User: The target is a CesT family type III secretion system chaperone from Erwiniaceae.

Target sequence: MSSTFTRLMQPLLRHLNVAPPAIGAGQAIKVDFAHLQIQFTPLDSQELLMVATLGALPAQADESLPWRLLAENSVEQPTPAISLAVLGDNRTLILWSRERFVQLDTPALIALFERLVDKANRLVGVVSAASQRETA

Starting binder: DEEKELVLKFPENGSEVRVRRADDGSGNVVVSVKNKVFTLTVELTPENAVKHLRDTIEEIGLVDSEEEEERVVREFKEFVYSN

In silico complex, binder last:
């Protein structure tokens, strides 16, 4: 008997042209692109957590960069929100979104995934450009 | 052990399936299915990993015959069920 997470993910995985695996309880799915990782995690609260890891910010970033990144947490974005965060250890930039399983039908999940990937691709370019400008 | 990863390549499709043993003592395996765009990775029991391989071959059309599918699946089973 497949879990709610497994059933939720099947149409998205088929949309991506991947056969859906039969996933054990609590197991995450990781998708790696050339410059982007996305992890899908089922939470005990019956929510899907999606996290895209974008990379470390350069140590000597342009002073305007934090303001530009904060603007990405716009109140005007569609629901569910896609939030930008920085993990303090290595200043790693992530995008994340969390939504209850019951709120995610197939079109909603695919749309959310595509919004996340689009936003991640745009912001990865910002990180790459900032890193290259800091060559010693 | 250097033989802890099996790689199955499907050049006509541009796809690849990799499998290694999980490092957590569970007896599970970590299966990665790669196409030209991305790699999907998930930890599975050996039984579910074999099913995942079959489903991938059949739904995506990775091989041209049932004979080739059974050959590929046999090689995969030999890896995942050998400890």
């Amino acid at each position: 008997m497949s879990s709610t997470f497994t059933r939720l993910m099947q149409p998205l995985l088929r949309h991506l042209n991947v056969a859906p695996p039969a996933i054990g309880a609590g197991q995450a799915i990781k998708v790696d692109f050339a410059h982007l990782q996305i992890q899908f995690t089922p939470l005990d609260s019956q929510e899907l957590l999606m996290v895209a890891t974008l990379g470390a910010l350069p140590a000597q970033a342009d002073e305007s960069l934090p303001w530009r990144l904060l603007a990405e947490n716009s109140v005007e974005q569609p629901t569910p929100a896609i939030s930008l965060a920085v993990l303090g250890d290595n200043r790693t930039l992530i995008l994340w979104s969390r939504e209850r399983f019951v709120q995610l039908d197939t079109p909603a999940l695919i749309a959310l995934f595509e919004r996340l990937v689009d936003k991640a691709n745009r912001l990865v370019g910002v990180v790459s450009a900032a890193s290259q400008r800091e060559t010693a | 052990d250097e033989e802890k990863e099996l790689v199955l390549k499907f050049p006509e499709n541009g796809s690849e399936v990799r499998v290694r043993r999980a490092d957590d003592g569970s007896g599970n395996v970590v299966v990665s299915v790669k196409n030209k765009v991305f790699t999907l990775t998930v930890e599975l029991t050996p039984e579910n990993a074999v099913k995942h391989l079959r489903d991938t071959i059949e739904e995506i059309g990775l091989v041209d015959s049932e004979e080739e599918e059974e050959r590929v699946v046999r090689e995969f089973k030999e890896f995942v069920y050998s400890n």

Model: Every structure and binding outcome here is predicted rather than measured.

User: In the starting binder, our first template, Leu44 touches target Pro21, Glu59 salt-bridges target Arg14 and touches Ala19, and Ile60 meets target Asn17. Is L44F+E59A+I60V a help, a hindrance or neither?

Model: A large predicted hindrance. No reliable binding arrangement emerges, so there are no contacts to show which swap is responsible.

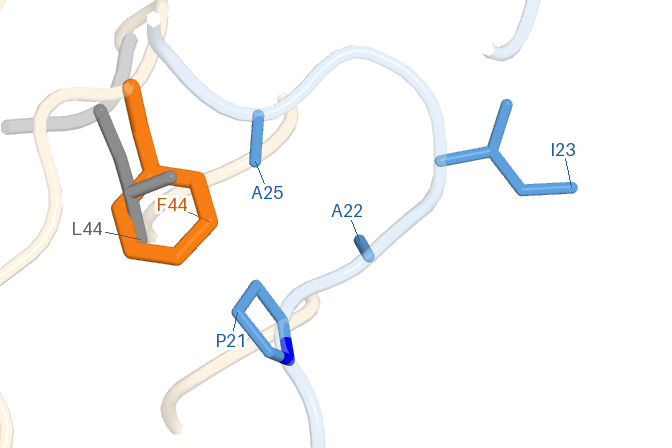
L44F is shown near target Pro21, Ala22 and Ile23, with the old side chain gray, the new one orange and target residues blue. The close-ups each come from a single predicted structure, whose polar contacts are dashed; the discussion ignores those that don't recur across predictions.

User: Binder Thr39 pairs backbones with target Asp32, and Thr56 grazes target Ala19. Does T39Y+T56N weaken binding?

Model: Yes, predicted binding is weaker. Tyr39 keeps the pairing, and Asn56 hydrogen-bonds to the backbone of target Ala19. Other contacts appear too, leaving the loss unexplained.

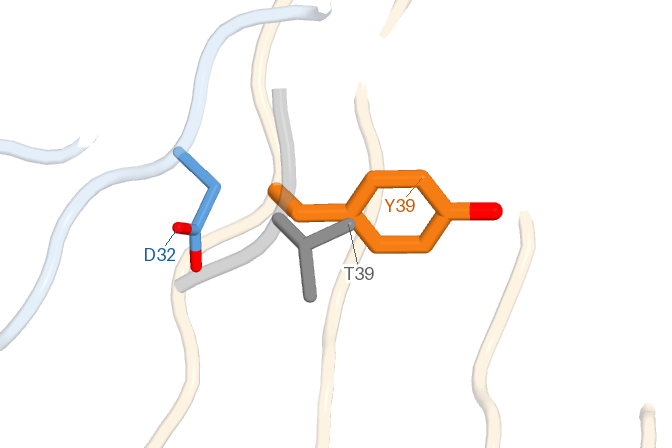
T39Y is shown beside target Asp32.

User: Binder Phe38 lies against target Leu16, Val18, Val31 and Phe33, Val42 against target Pro21 and Ile23, and Glu43 brushes target Gln27. What is your verdict on F38L+V42M+E43Y?

Model: Unfavourable; modelled binding goes down. Tyr43 rests on target Gln27, but Leu38 loses target Val18 and Met42 loses target Ile23. Binder Leu44 and Asn48 also lose contacts, so the longer methionine may be shifting its neighbours.

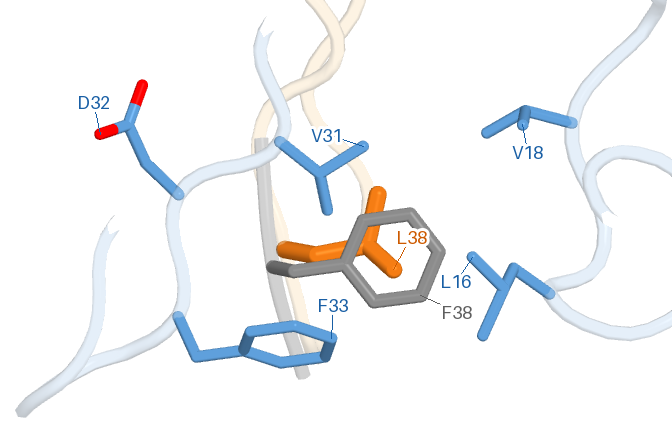
F38L is shown among target Leu16, Val18, Val31 and Phe33.

User: At those same strand positions, facing target Pro21, Ile23 and Gln27, does V42L+E43S help or hinder?

Model: It is predicted to hinder greatly, leaving no dependable placement on the target. Both variants that enlarge binder Val42 fare worse, which hints at limited room there.

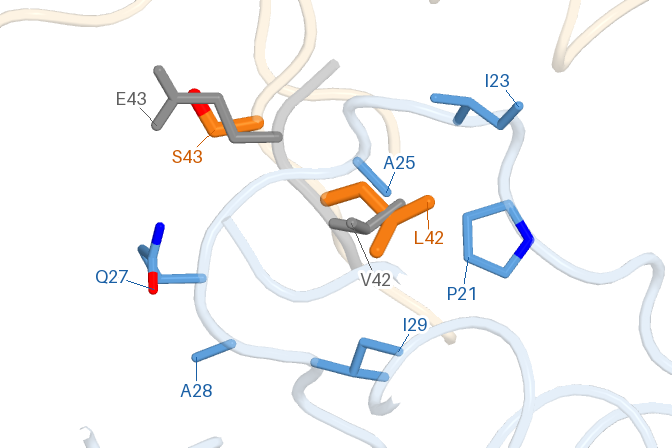
V42L+E43S is shown near target Pro21, Ile23 and Gln27.

User: Binder Val37 touches target Phe33, Thr41 pairs backbones with target Lys30 and leans on it, and Leu44 meets target Pro21. Does V37L+T41L+L44Y make a weaker binder?

Model: Yes, far weaker in the prediction, with no convincing complex. Valine and threonine favour extended backbones, so replacing them might disturb the strand pairing, though Tyr44 could equally be responsible.

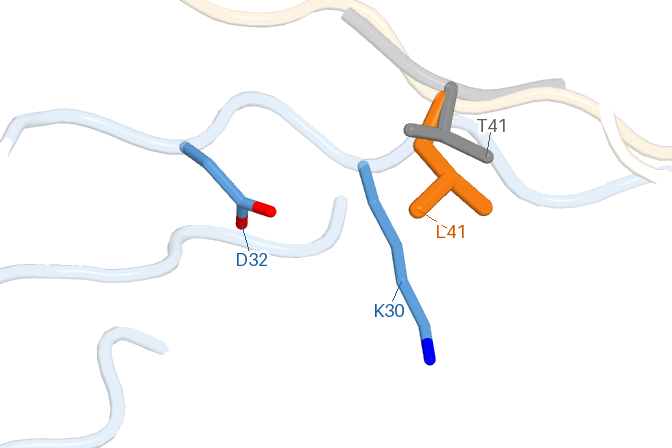
T41L is shown beside target Lys30 and Asp32.

User: Binder Phe38 covers target Leu16, Val18, Val31 and Phe33, Leu40 covers target Leu13, Val18, Ile29 and Val31, and His52 touches target Pro21. How do you judge F38Y+L40F+H52F?

Model: Unfavourable; computed binding falls. Tyr38 bonds to the backbone of target Leu16 but loses Val18, Phe40 trades target Val31 for Pro21, and Phe52 adds target Val18 and Ala19. The extra bulk at 38 and 40 may fit this hydrophobic patch poorly.

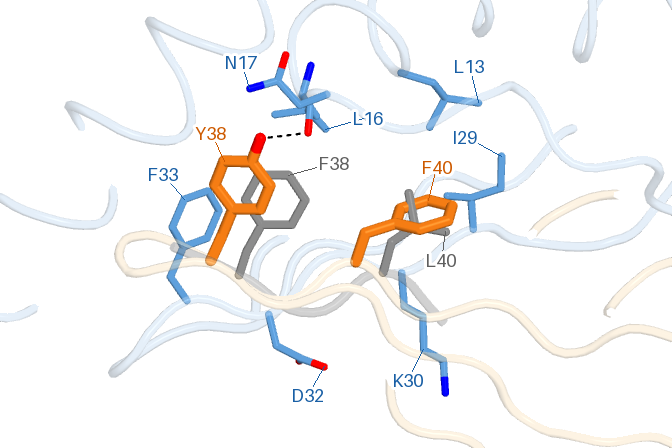
F38Y+L40F is shown with target Leu13, Leu16, Ile29 and Phe33.

User: Binder Thr39 pairs with target Asp32, while Glu59 contacts target Arg14 and Ala19. Is T39H+E59F a help or a hindrance?

Model: A major predicted hindrance. The binder finds no well-defined position. Histidine may support the paired strand less well than threonine, but the two swaps cannot be separated here.

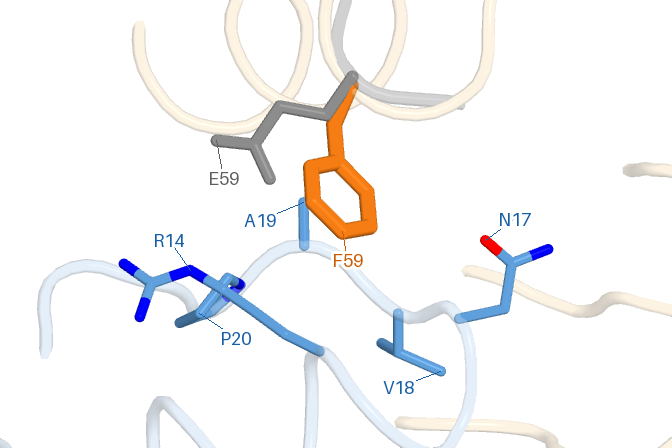
E59F is shown near target Arg14, Asn17, Val18 and Ala19.

User: Binder Leu44 rests on target Pro21, and Asn48 touches target Ala22 and bonds to its backbone. Does L44F+N48I weaken binding?

Model: Yes, expected binding drops sharply, and the docking is uncertain. Isoleucine cannot supply that side-chain hydrogen bond. Every aromatic tried at 44 also accompanies a large loss, possibly through crowding.

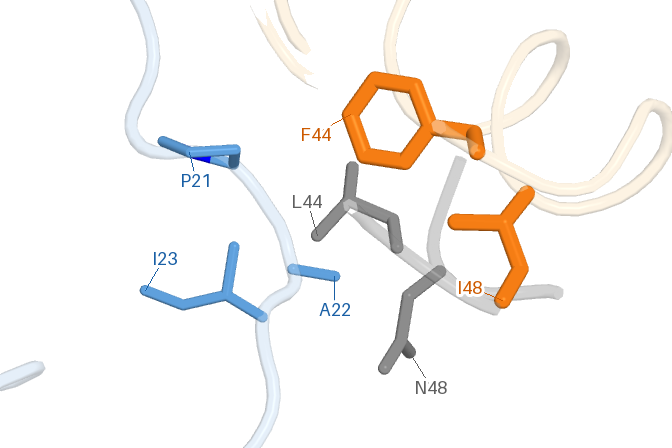
L44F+N48I is shown beside target Pro21, Ala22 and Ile23.

User: Binder loop residue Phe38 contacts target Leu16, Val18, Val31 and Phe33, and helix residue His52 meets target Pro21. What verdict would you give F38L+H52Y?

Model: Favourable; predicted binding goes up, and this becomes the template. Tyr52 lies along target Ala19, Pro20 and Pro21 and bonds to the Ala19 backbone. Binder Asn35 gains bonds to the backbones of target Leu16 and Asn17, while Leu38 and Leu40 both lose target Val18. Aromatic rings stack well on prolines, which may explain the gain, although neither swap is tested alone.

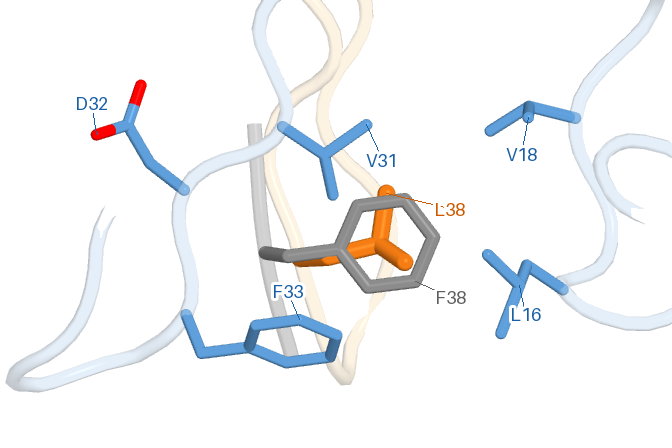
F38L is shown with target Leu16, Val18, Val31 and Phe33.

User: In this template, Val37 touches target Phe33 and Glu59 salt-bridges target Arg14. Does V37F+E59I help, hinder or neither?

Model: It hinders predicted binding. Phe37 only skims target Asp32 and Phe33, and Ile59 touches target Ala19 instead of Arg14. Both swaps seem to give up a contact for little in return.

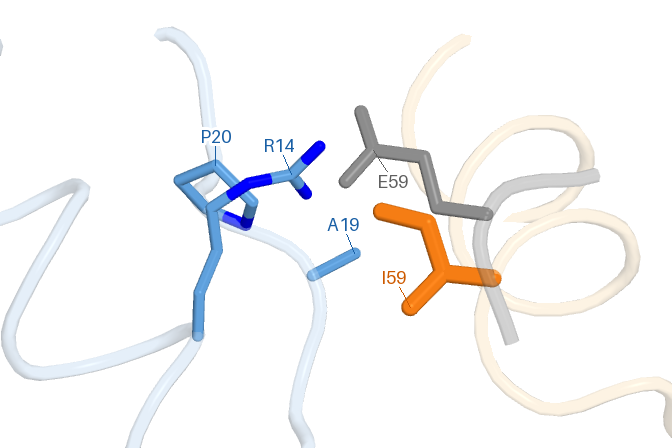
E59I is shown near target Arg14, Ala19 and Pro20.

User: Binder Val33 grazes target Val18, Thr41 pairs with target Lys30, and Val42 touches target Pro21. Is the binder weaker with V33Y+T41W+V42Y?

Model: Yes, much weaker as modelled, with no trustworthy bound structure. Large rings on these strands plausibly keep the two backbones from meeting.

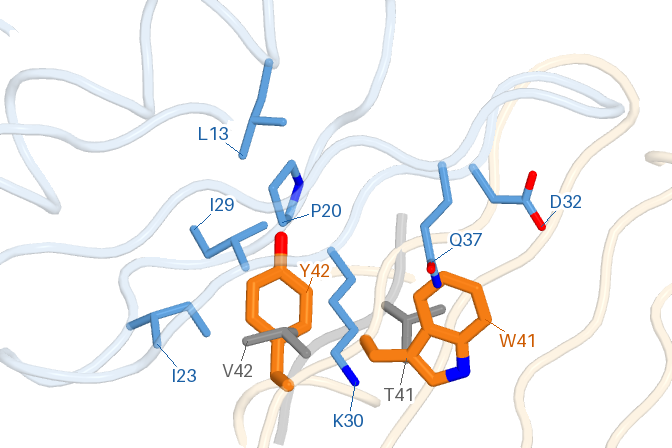
T41W+V42Y is shown near target Ile23, Ile29, Lys30 and Asp32.

User: Binder Asn35 bonds to the backbones of target Leu16 and Asn17, Leu38 touches target Leu16, Val31 and Phe33, and Thr39 pairs with target Asp32. Your verdict on N35M+L38Y+T39H?

Model: Strongly unfavourable; computed binding falls a long way. Tyr38 and His39 keep those partners and some contacts form elsewhere, but Met35 merely brushes target Asn17 and Val18, and binder Val37 leaves target Phe33. Losing the asparagine's hydrogen bonds may contribute.

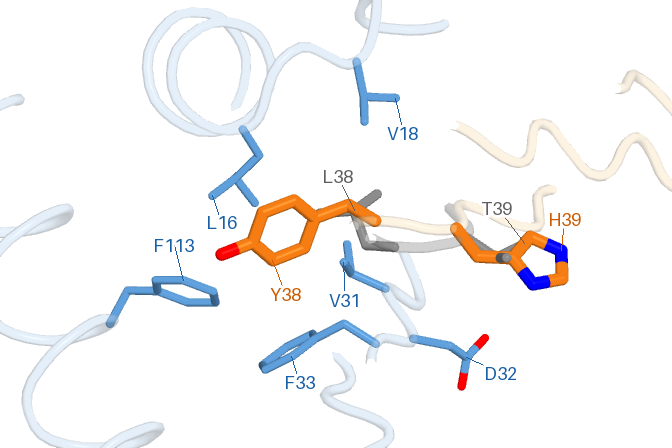
L38Y+T39H is shown with target Leu16, Val31, Asp32 and Phe33.

User: Suppose Leu38 stays, and only the binder residues bonding to target Leu16, Asn17 and Asp32 change. Is N35M+T39H a help or a hindrance?

Model: A large predicted hindrance, with no settled placement. The damage therefore does not require L38Y, and probably reflects the loss of Asn35, Thr39 or both.

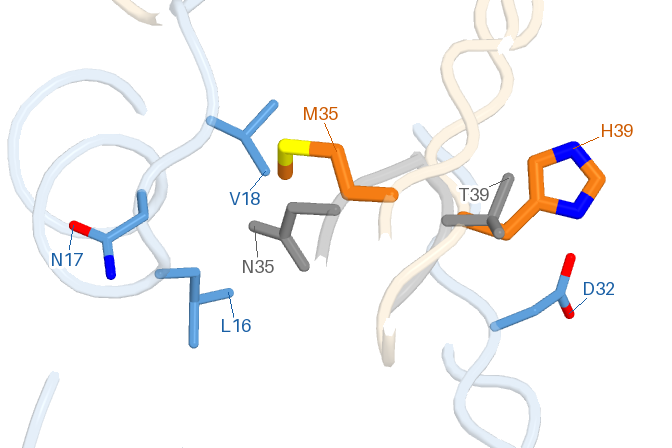
N35M+T39H is shown near target Leu16, Asn17 and Asp32.

User: Binder Tyr52 spans target Ala19 to Pro21, Ile60 touches target Asn17 and Val18, and Lys77 has no lasting target contact. Does Y52H+I60H+K77R weaken binding?

Model: No, predicted binding is about unchanged, so the template stays. His52 keeps the bond to target Ala19 but loses Pro20, His60 adds hydrogen bonds to target Asn17, and Arg77 remains uninvolved. A gain at 60 may offset a loss at 52.

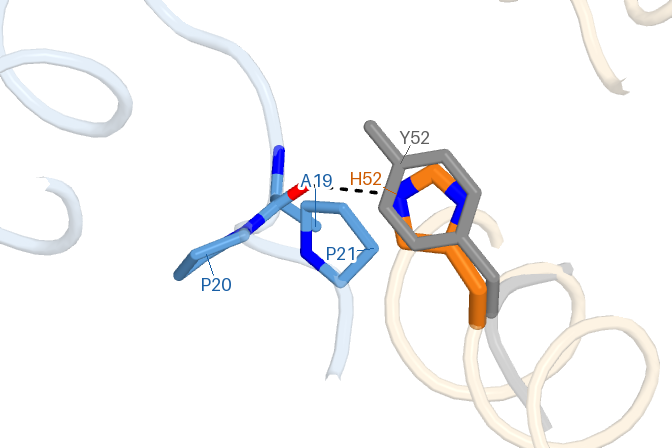
Y52H is shown beside target Ala19, Pro20 and Pro21.

User: Binder Thr39 pairs with target Asp32, Val42 meets target Pro21, and Asp55 just reaches target Ala19. How do you rate T39N+V42L+D55F?

Model: Very unfavourable; expected binding drops steeply, and no credible complex forms. Asparagine suits strands poorly and leucine may crowd position 42, though this variant isolates neither effect.

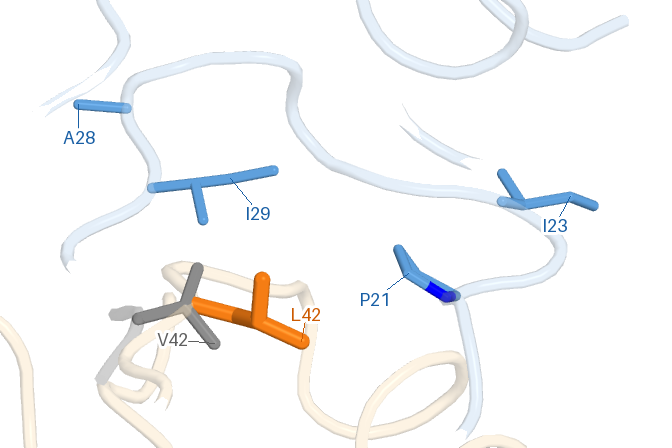
V42L is shown near target Pro21, Ile23 and Ile29.

User: Binder Leu40 sits against target Leu13 and Ile29, and Glu59 salt-bridges target Arg14. Does L40E+E59D help or hinder?

Model: It is predicted to hinder severely, leaving the binding arrangement unresolved. Putting a charge into a hydrophobic patch is the likeliest cost, and the shorter aspartate may also reach the target less well.

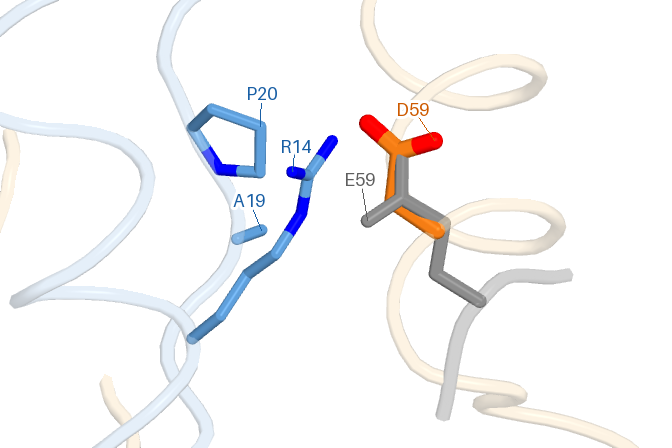
E59D is shown with target Arg14, Ala19 and Pro20.

User: Binder Glu59 pairs with target Arg14, Ile60 touches target Asn17 and Val18, and Glu78 makes no consistent target contact. Does E59F+I60H+E78R make a weaker binder?

Model: No, a stronger one by prediction, and it becomes the template. Phe59 spreads over target Arg14, Asn17, Val18 and Ala19. His60 touches target Val18 and bonds to the Ala19 backbone, while Arg78 stays out of the interface. Binder Leu38 and Leu40 regain target Val18, although the bonds from Asn35 to target Leu16 and Asn48 to target Ala22 disappear. Broader coverage of the loop may outweigh the lost salt bridge. E59F fares badly alongside T39H, however, so the credit belongs to the combination.

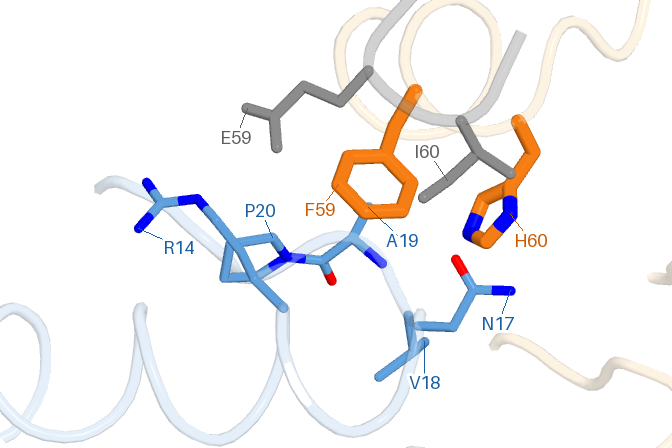
E59F+I60H is shown with target Arg14, Asn17, Val18 and Ala19.

User: Which design is best overall?

Model: The one carrying F38L+H52Y+E59F+I60H+E78R. It is predicted to bind far better than the start, with a confidently modelled interface.

Final binder: DEEKELVLKFPENGSEVRVRRADDGSGNVVVSVKNKVLTLTVELTPENAVKYLRDTIEFHGLVDSEEEEERVVREFKRFVYSN

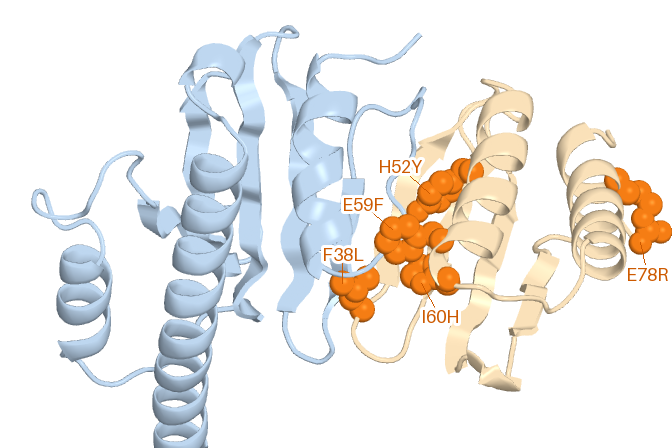
The whole final complex is shown with the target pale blue, the binder pale orange and side chains that differ from the start as orange spheres.

User: What does this target want from a binder?

Model: The predictions favour a binder strand that pairs with target Lys30 and Asp32, with threonines at 41 and 39. Around it they favour modest hydrophobic side chains: Val37 on target Phe33, Leu38 on target Val18, Val31 and Phe33, Leu40 on target Leu13, Val18 and Ile29, and Val42 on target Pro21.

Along the target loop from Asn17 to Pro21, they favour rings that cover the surface and polar groups that bond to its backbone, supplied by binder Asn35, Tyr52, Phe59 and His60. The salt bridge to target Arg14 appears dispensable in that setting.

They disfavour a charge at binder position 40, larger side chains at 37 and 40 to 42, aromatics at 44, and replacing Asn35 or Thr39. Each of these cautions is inferred from swaps made in combination.